# Designing a minibinder against a peroxiredoxin

The target is the thioredoxin-dependent peroxiredoxin of Syntrophus gentianae.

Target sequence: MNKLKTGDQAPGFALADPFGKTITLDEFKGRKLLLYFYPKAGTSGCTRQTEAVRDAMIKLQENGVDAVGISPDSPAAQKKFSDKLQLTFPLLSDADHTVADAYGVWGEKALYGKKYFGIVRSAFLIGEDGRILAAWYKVSPGDTVPKALGILGIA

Starting binder sequence: SIREEIRRDGERLLEEVFRERGVSREEREKYIRVFVRVALRAERTYGNYPEAARRFAKLMVADIRRR

In silico complex, binder last:
């Protein structure tokens, strides 16, 4: 499983949003997309990352950038998370980690010396034509938005 | 139309902060265009633009007050 790089075609997806509606990558065609993956809704790191994206939404939208978050959480868990943070962008459910695999963000992790597989927190900026403009594997919650804005040349 | 309704809602929701901060007509139009885009996406995706519009208006009010 290979990491994506600038110029690659972003892997497609067709995932349920918090209301059960299917959202596809193609729906964002014509605009840039900040796509981020987080391990588990409601945890502190995932909350900080998502709040940062939420708080940047005006700046992102002014610059033609949509936002989407993806995790293995169920639509119900994503809805609870979205309602709690009052989000204005979709959180999508990748319960079988198929999309995570395609983006190269499903990987080996360790907790207290025990190994398991899960989401490696990552972010991607996808161009208007569906190609990767930048990919950040193992990104911190605080770096997600600044890295995207940096590529766009936005202070 | 739904777009026109959303636009009127955005103008109403942001009127106070626009006046409070002396936001120019040109800048008001920029904010309103963004508001309409987000609310239309919410309507097409969720069929519930009033809630999404309220959430986004709160973010915009905070943003305008920080500037």
């Amino acid at each position: 499983m290979n990491k994506l790089k600038t110029g690659d075609q972003a892997p497609g997806f067709a995932l349920a949003d918090p209301f059960g509606k299917t959202i596809t990558l193609d729906e964002f065609k014509g605009r840039k997309l900040l796509l981020y993956f987080y391990p588990k809704a409601g945890t502190s790191g995932c909350t900080r990352q998502t709040e940062a994206v939420r708080d940047a939404m005006i700046k992102l939208q002014e610059n033609g950038v949509d936002a989407v978050g993806i995790s293995p959480d169920s639509p119900a868990a994503q809805k609870k998370f979205s309602d709690k943070l009052q989000l204005t962008f979709p959180l999508l459910s990748d319960a079988d980690h198929t999309v995570a695999d395609a983006y190269g963000v499903w990987g080996e992790k360790a907790l207290y010396g025990k190994k398991y597989f899960g989401i490696v927190r990552s972010a991607f900026l996808i161009g208007e034509d569906g190609r990767i403009l930048a990919a950040w594997y193992k990104v911190s919650p605080g770096d997600t938005v600044p890295k995207a804005l940096g590529i766009l040349g936005i202070a | 139309s739904i777009r026109e309704e959303i636009r009127r809602d955005g103008e109403r929701l942001l009127e106070e902060v626009f006046r409070e901060r002396g936001v120019s007509r040109e800048e008001r139009e920029k904010y309103i265009r963004v508001f309409v885009r987000v609310a239309l996406r919410a309507e097409r995706t969720y069929g519930n633009y009033p809630e999404a519009a309220r959430r986004f208006a709160k973010l915009m009010v905070a943003d305008i007050r920080r500037r």

All structures and effects on binding described here come from computation, and none has been measured in an experiment.

## Design 1

What happens with M to L at position 60? This methionine, in the binder's third helix, rests against the target's I58.

Predicted affinity is about the same, so the starting sequence remains the working design. Leucine also reaches I58, suggesting that either hydrophobic side chain serves here.

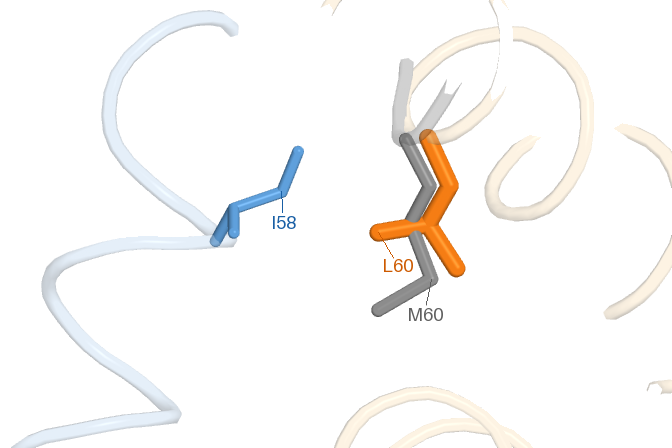
M to L at position 60 beside target I58, with the old side chain gray, the new one orange and target residues blue. These views use one predicted model apiece and draw its polar contacts as dashes; some don't hold up in repeat predictions, and the text doesn't count them.

## Design 2

How does V to N at position 34 fare? The valine, in the binder's second helix, lies against target Q61 and E62.

The design scores level with the working design, which stays. Asparagine keeps Q61 but loses E62, so a small polar residue seems tolerable beside these polar neighbors.

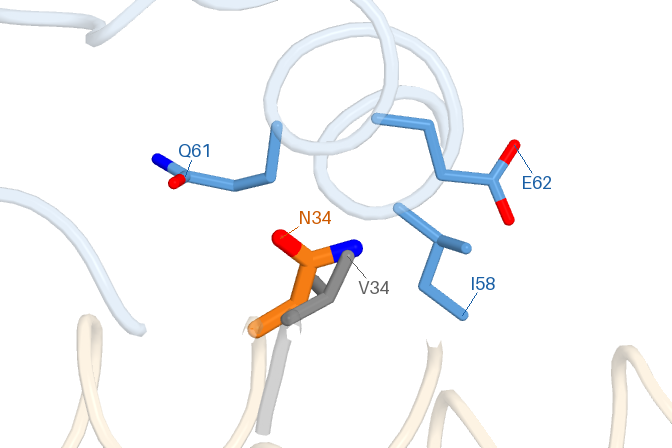
V to N at position 34, with target I58, Q61 and E62.

## Design 3

What follows from R to Q at position 55? This third-helix arginine forms a salt bridge with target D83, touches Q86 and hydrogen-bonds to the backbone of L87.

Predicted affinity falls, and the replacement is dropped. Glutamine is shorter and uncharged, but the modelled complex is too uncertain for its contacts to explain the loss.

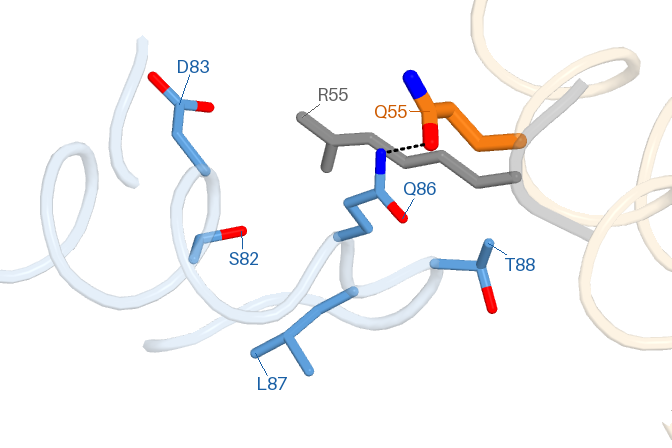
R to Q at position 55, with target S82, D83, Q86, L87 and T88.

## Design 4

Does A to M at position 39 matter? The alanine sits in the second helix, with no consistent target contact.

This version is predicted to bind more tightly and becomes the working design. Methionine makes no consistent contact either, although binder R41 is no longer near the like-charged target R31. The contacts offer little explanation; the larger side chain may support the binder's own fold.

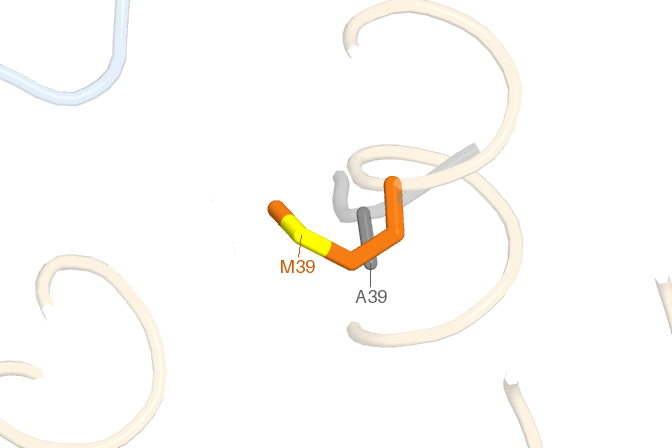
A to M at position 39, with no target residue near enough to draw.

## Design 5

What does K to H at position 58 do? This third-helix lysine only grazes target Q86.

Predicted affinity holds steady, and the lysine stays. Histidine has no lasting target contact, while binder R41 gains a hydrogen bond to the backbone of target E27 and again approaches R31. Position 58 appears peripheral.

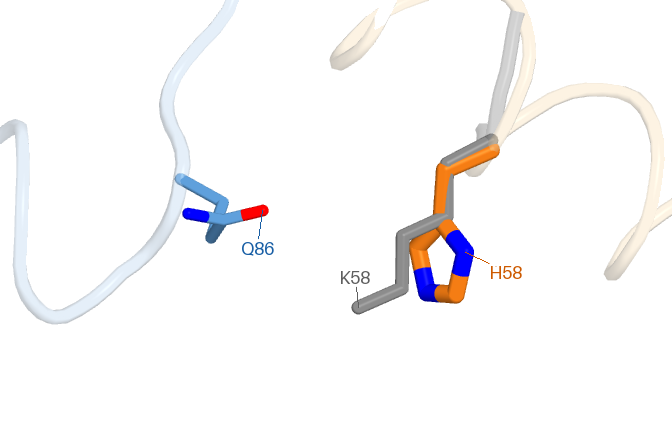
K to H at position 58, with target Q86.

## Design 6

What comes of L to G at position 59? From the third helix, the leucine lightly touches target R54, D55, M57, I58 and T88.

The design scores below the working design and is set aside. Glycine only brushes I58, the binder shifts, and its R55 loses both the salt bridge to target D83 and the hydrogen bond to L87. Leucine probably helps seat the helix, which glycine may also make floppier.

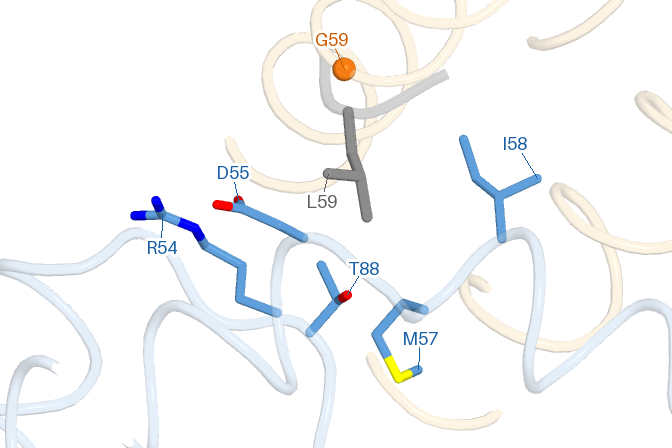
L to G at position 59, with target R54, D55, M57, I58 and T88.

## Design 7

How does R to L at position 55 turn out? The arginine engages target D83, Q86 and the L87 backbone.

Predicted binding is essentially unchanged, and arginine is retained. Leucine lies against target R54 and Q86, while binder V38 gains contact with T88. This new packing may offset the lost polar bonds.

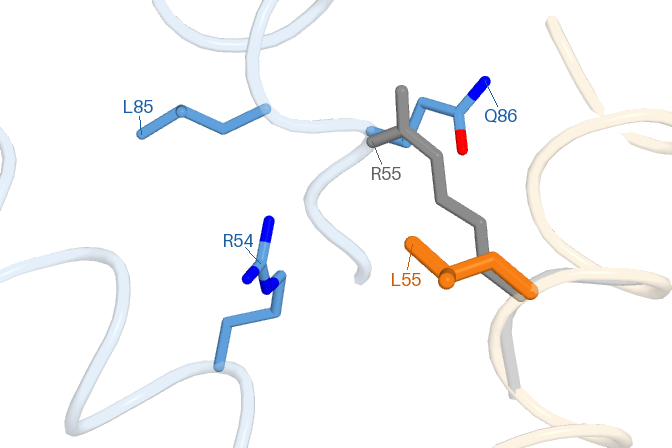
R to L at position 55, with the old binder overlaid on the new pose and target R54, L85 and Q86 drawn.

## Design 8

What about T to V at position 45? The threonine, late in the second helix, contacts target I23.

The two versions score alike, so threonine stays. Valine meets target F89 and P90 instead, while binder R44, Y46 and R67 lose their links to target K21, F19 and E62, respectively. The hydrophobic gains plausibly balance those losses.

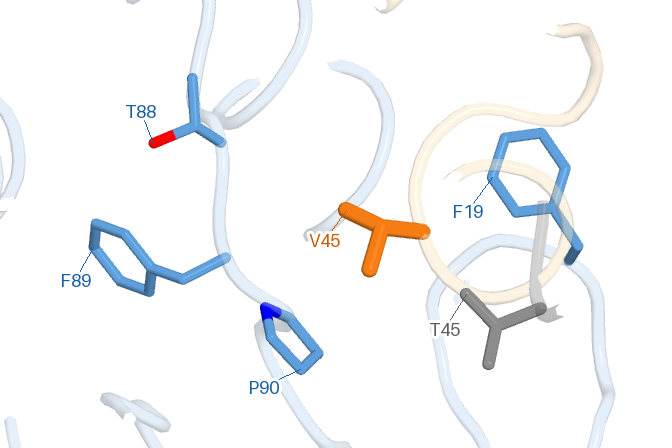
T to V at position 45, with the old binder overlaid on the new pose and target F19, T88, F89 and P90 drawn.

## Design 9

What is the effect of R to T at position 54? This arginine in the binder's third helix just reaches target Q86.

Predicted affinity hardly moves, and the working design stands. Threonine makes no regular target contact, and binder Y31 settles against I58. The arginine's faint contact seems dispensable.

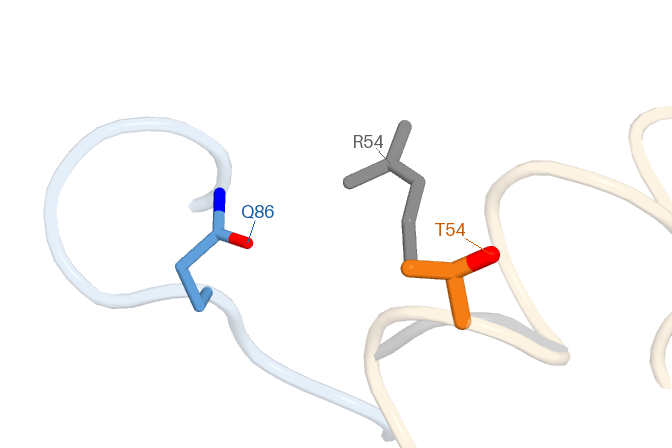
R to T at position 54, with target Q86.

## Design 10

Does K to R at position 30 make a difference? The lysine, in the second helix, has no persistent partner on the target.

Predicted affinity rises, and this becomes the working design, alongside the M39 already carried forward. Arginine makes light contact with target E62, while binder R67 gives up its salt bridge to that residue. Arginine's broad charged tip may reach the glutamate more readily than lysine's, though so light a contact is thin evidence.

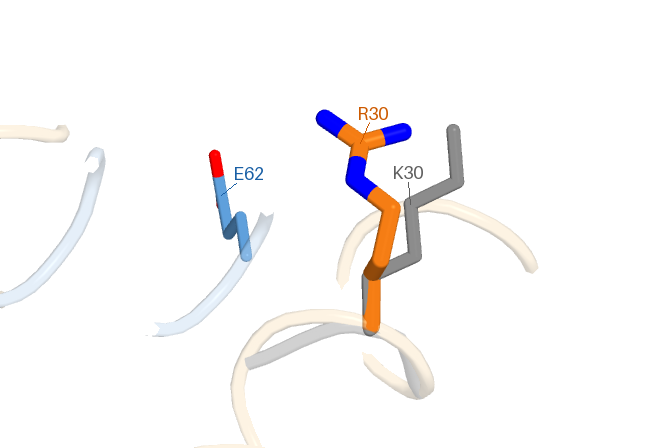
K to R at position 30, with target E62.

## Design 11

What happens next door, with Y to R at position 31? The binder's tyrosine skims target I58.

The design is predicted to bind more weakly and is discarded. Arginine brushes target I58 and E62, and binder R67 regains its bridge to E62. An aromatic ring probably suits the hydrophobic I58 better than a charged group does.

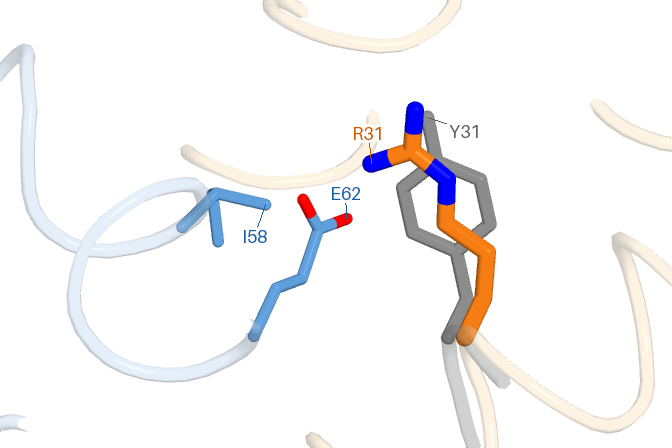
Y to R at position 31, with target I58 and E62.

## Design 12

How does G to N at position 47 fare? The glycine lies in the loop between the binder's second and third helices, without a stable target contact.

It scores about even with the working design, which is kept. Asparagine grazes target F19, apparently too lightly to matter.

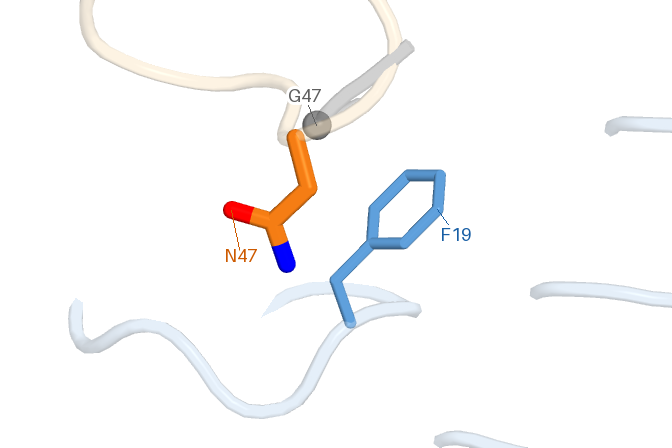
G to N at position 47, with target F19.

## Design 13

What does R to Q at position 55 do now that M39 and R30 are present? The arginine still engages target D83, Q86 and L87.

Predicted affinity falls again, and arginine stays. Glutamine keeps only Q86, although binder V38 reaches target T88 and R67 pairs with E62. It seems to supply neither arginine's polar bonds nor the contact with target R54 that leucine made in design 7.

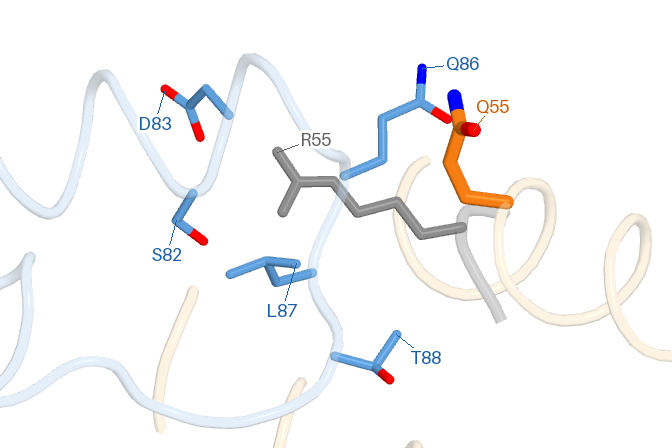
R to Q at position 55, with target S82, D83, Q86, L87 and T88.

## Design 14

What results from N to S at position 48? The asparagine sits in the same loop as G47 and has no consistent target contact.

Predicted affinity rises sharply, making this the working design. Serine has no consistent contact either, but its neighbors change. Binder Y46 now rests against target D17 and hydrogen-bonds to it, and T45 takes over from R44 in a backbone hydrogen bond with target K21. Serine probably favors a loop shape that presents these residues better to the target's strands.

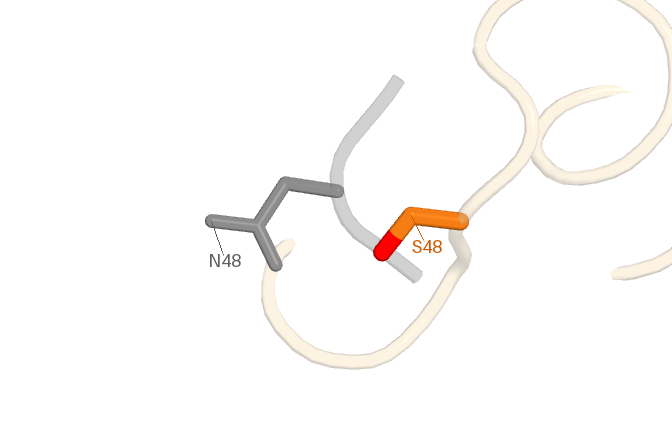
N to S at position 48, with the old binder overlaid on the new pose and no target residue near enough to draw.

## Design 15

What about R to W at position 41? This second-helix arginine lies against target F28 and forms a salt bridge with D66.

The prediction is much the same, so arginine remains. Tryptophan contacts target P90 instead, and its large ring may make up for the lost interactions.

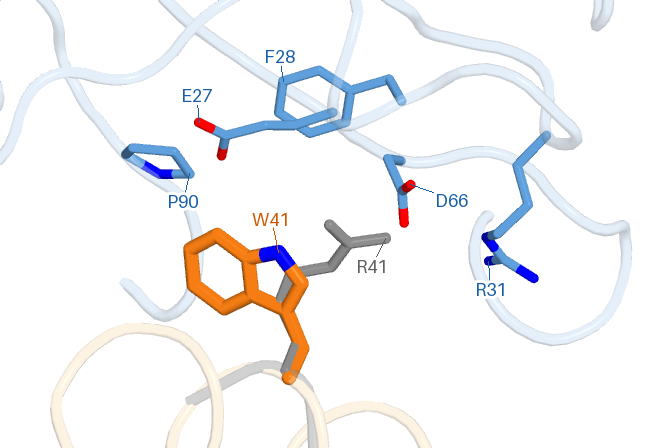
R to W at position 41, with target E27, F28, R31, D66 and P90.

## Design 16

How does R to L at position 55 fare in the current working design? The arginine now hydrogen-bonds to target S82 as well as engaging D83, Q86 and L87.

This design scores far below the working design and is dropped. Leucine touches only Q86, without the target R54 contact seen in design 7. Binder T45 also loses its packing against target K21, and F56 against M57. Arginine likely contributes more in this pose, so a replacement tolerated earlier becomes costly.

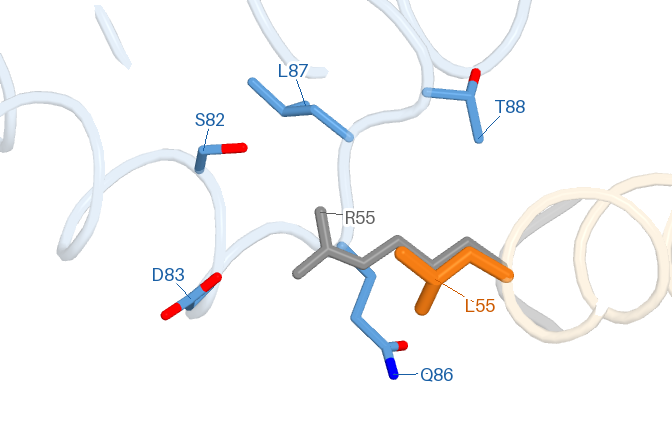
R to L at position 55, with target S82, D83, Q86, L87 and T88.

## Design 17

What follows from V to R at position 34? The valine sits against target Q61 and E62.

Predicted affinity falls steeply, and valine is kept. Arginine retains both contacts and hydrogen-bonds to their backbones, but brings its positive charge near target R31. Binder R37 loses contact with that residue, and R41 moves from target F28 to R31. Since the small, neutral asparagine was tolerated, bulk and repulsion are the likely problems.

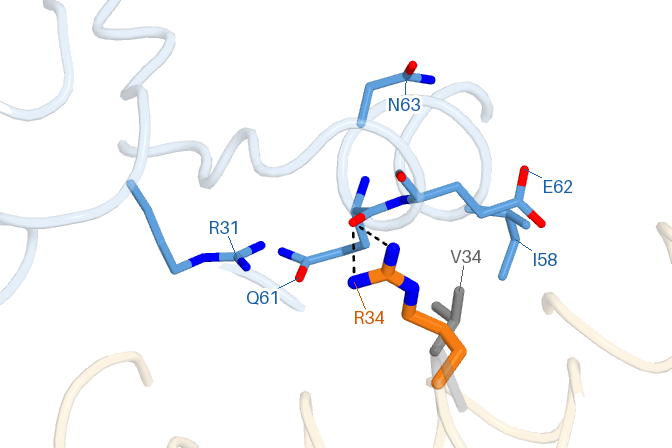
V to R at position 34, with target R31, I58, Q61, E62 and N63.

## Design 18

What does D to G at position 63 do? This third-helix aspartate rests against target I58.

The design is predicted to bind far more weakly and is not kept. Glycine loses that contact, and binder F56 loses target M57. Removing the side chain probably uncovers part of I58 and loosens the helix.

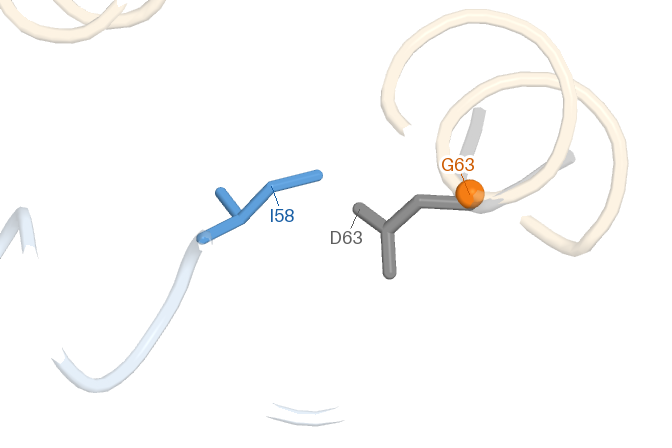
D to G at position 63, with target I58.

## The resulting binder

Design 14 is the best overall. It carries A to M at position 39, K to R at position 30 and N to S at position 48, and scores far above the start, with a confidently predicted interface.

Final binder sequence: SIREEIRRDGERLLEEVFRERGVSREERERYIRVFVRVMLRAERTYGSYPEAARRFAKLMVADIRRR

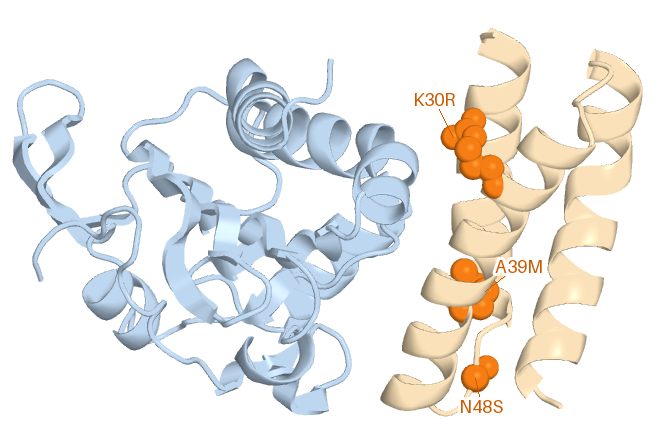
The whole final complex, with the target pale blue, the binder pale orange and side chains that differ from the start as orange spheres.

## What this target wants

The predictions favor covering target I58, which binder Y31, F56, L59, M60 and D63 surround. They prefer tyrosine to arginine at 31 and accept methionine or leucine at 60. F56, and V38 against target Q61, belong to the interface but were never replaced.

Arginine is favored at 55, for target S82, D83 and the L87 backbone, and at 30, where the final model shows a salt bridge to target E62. Position 34 suits a small, uncharged residue, while 41 accepts arginine or tryptophan.

Away from direct contact, the predictions favor methionine at 39 and serine at 48, the latter apparently helping binder T45 and Y46 meet target K21 and D17. They argue against glycine at 59 or 63, arginine at 31 or 34, and giving up R55 in the final pose.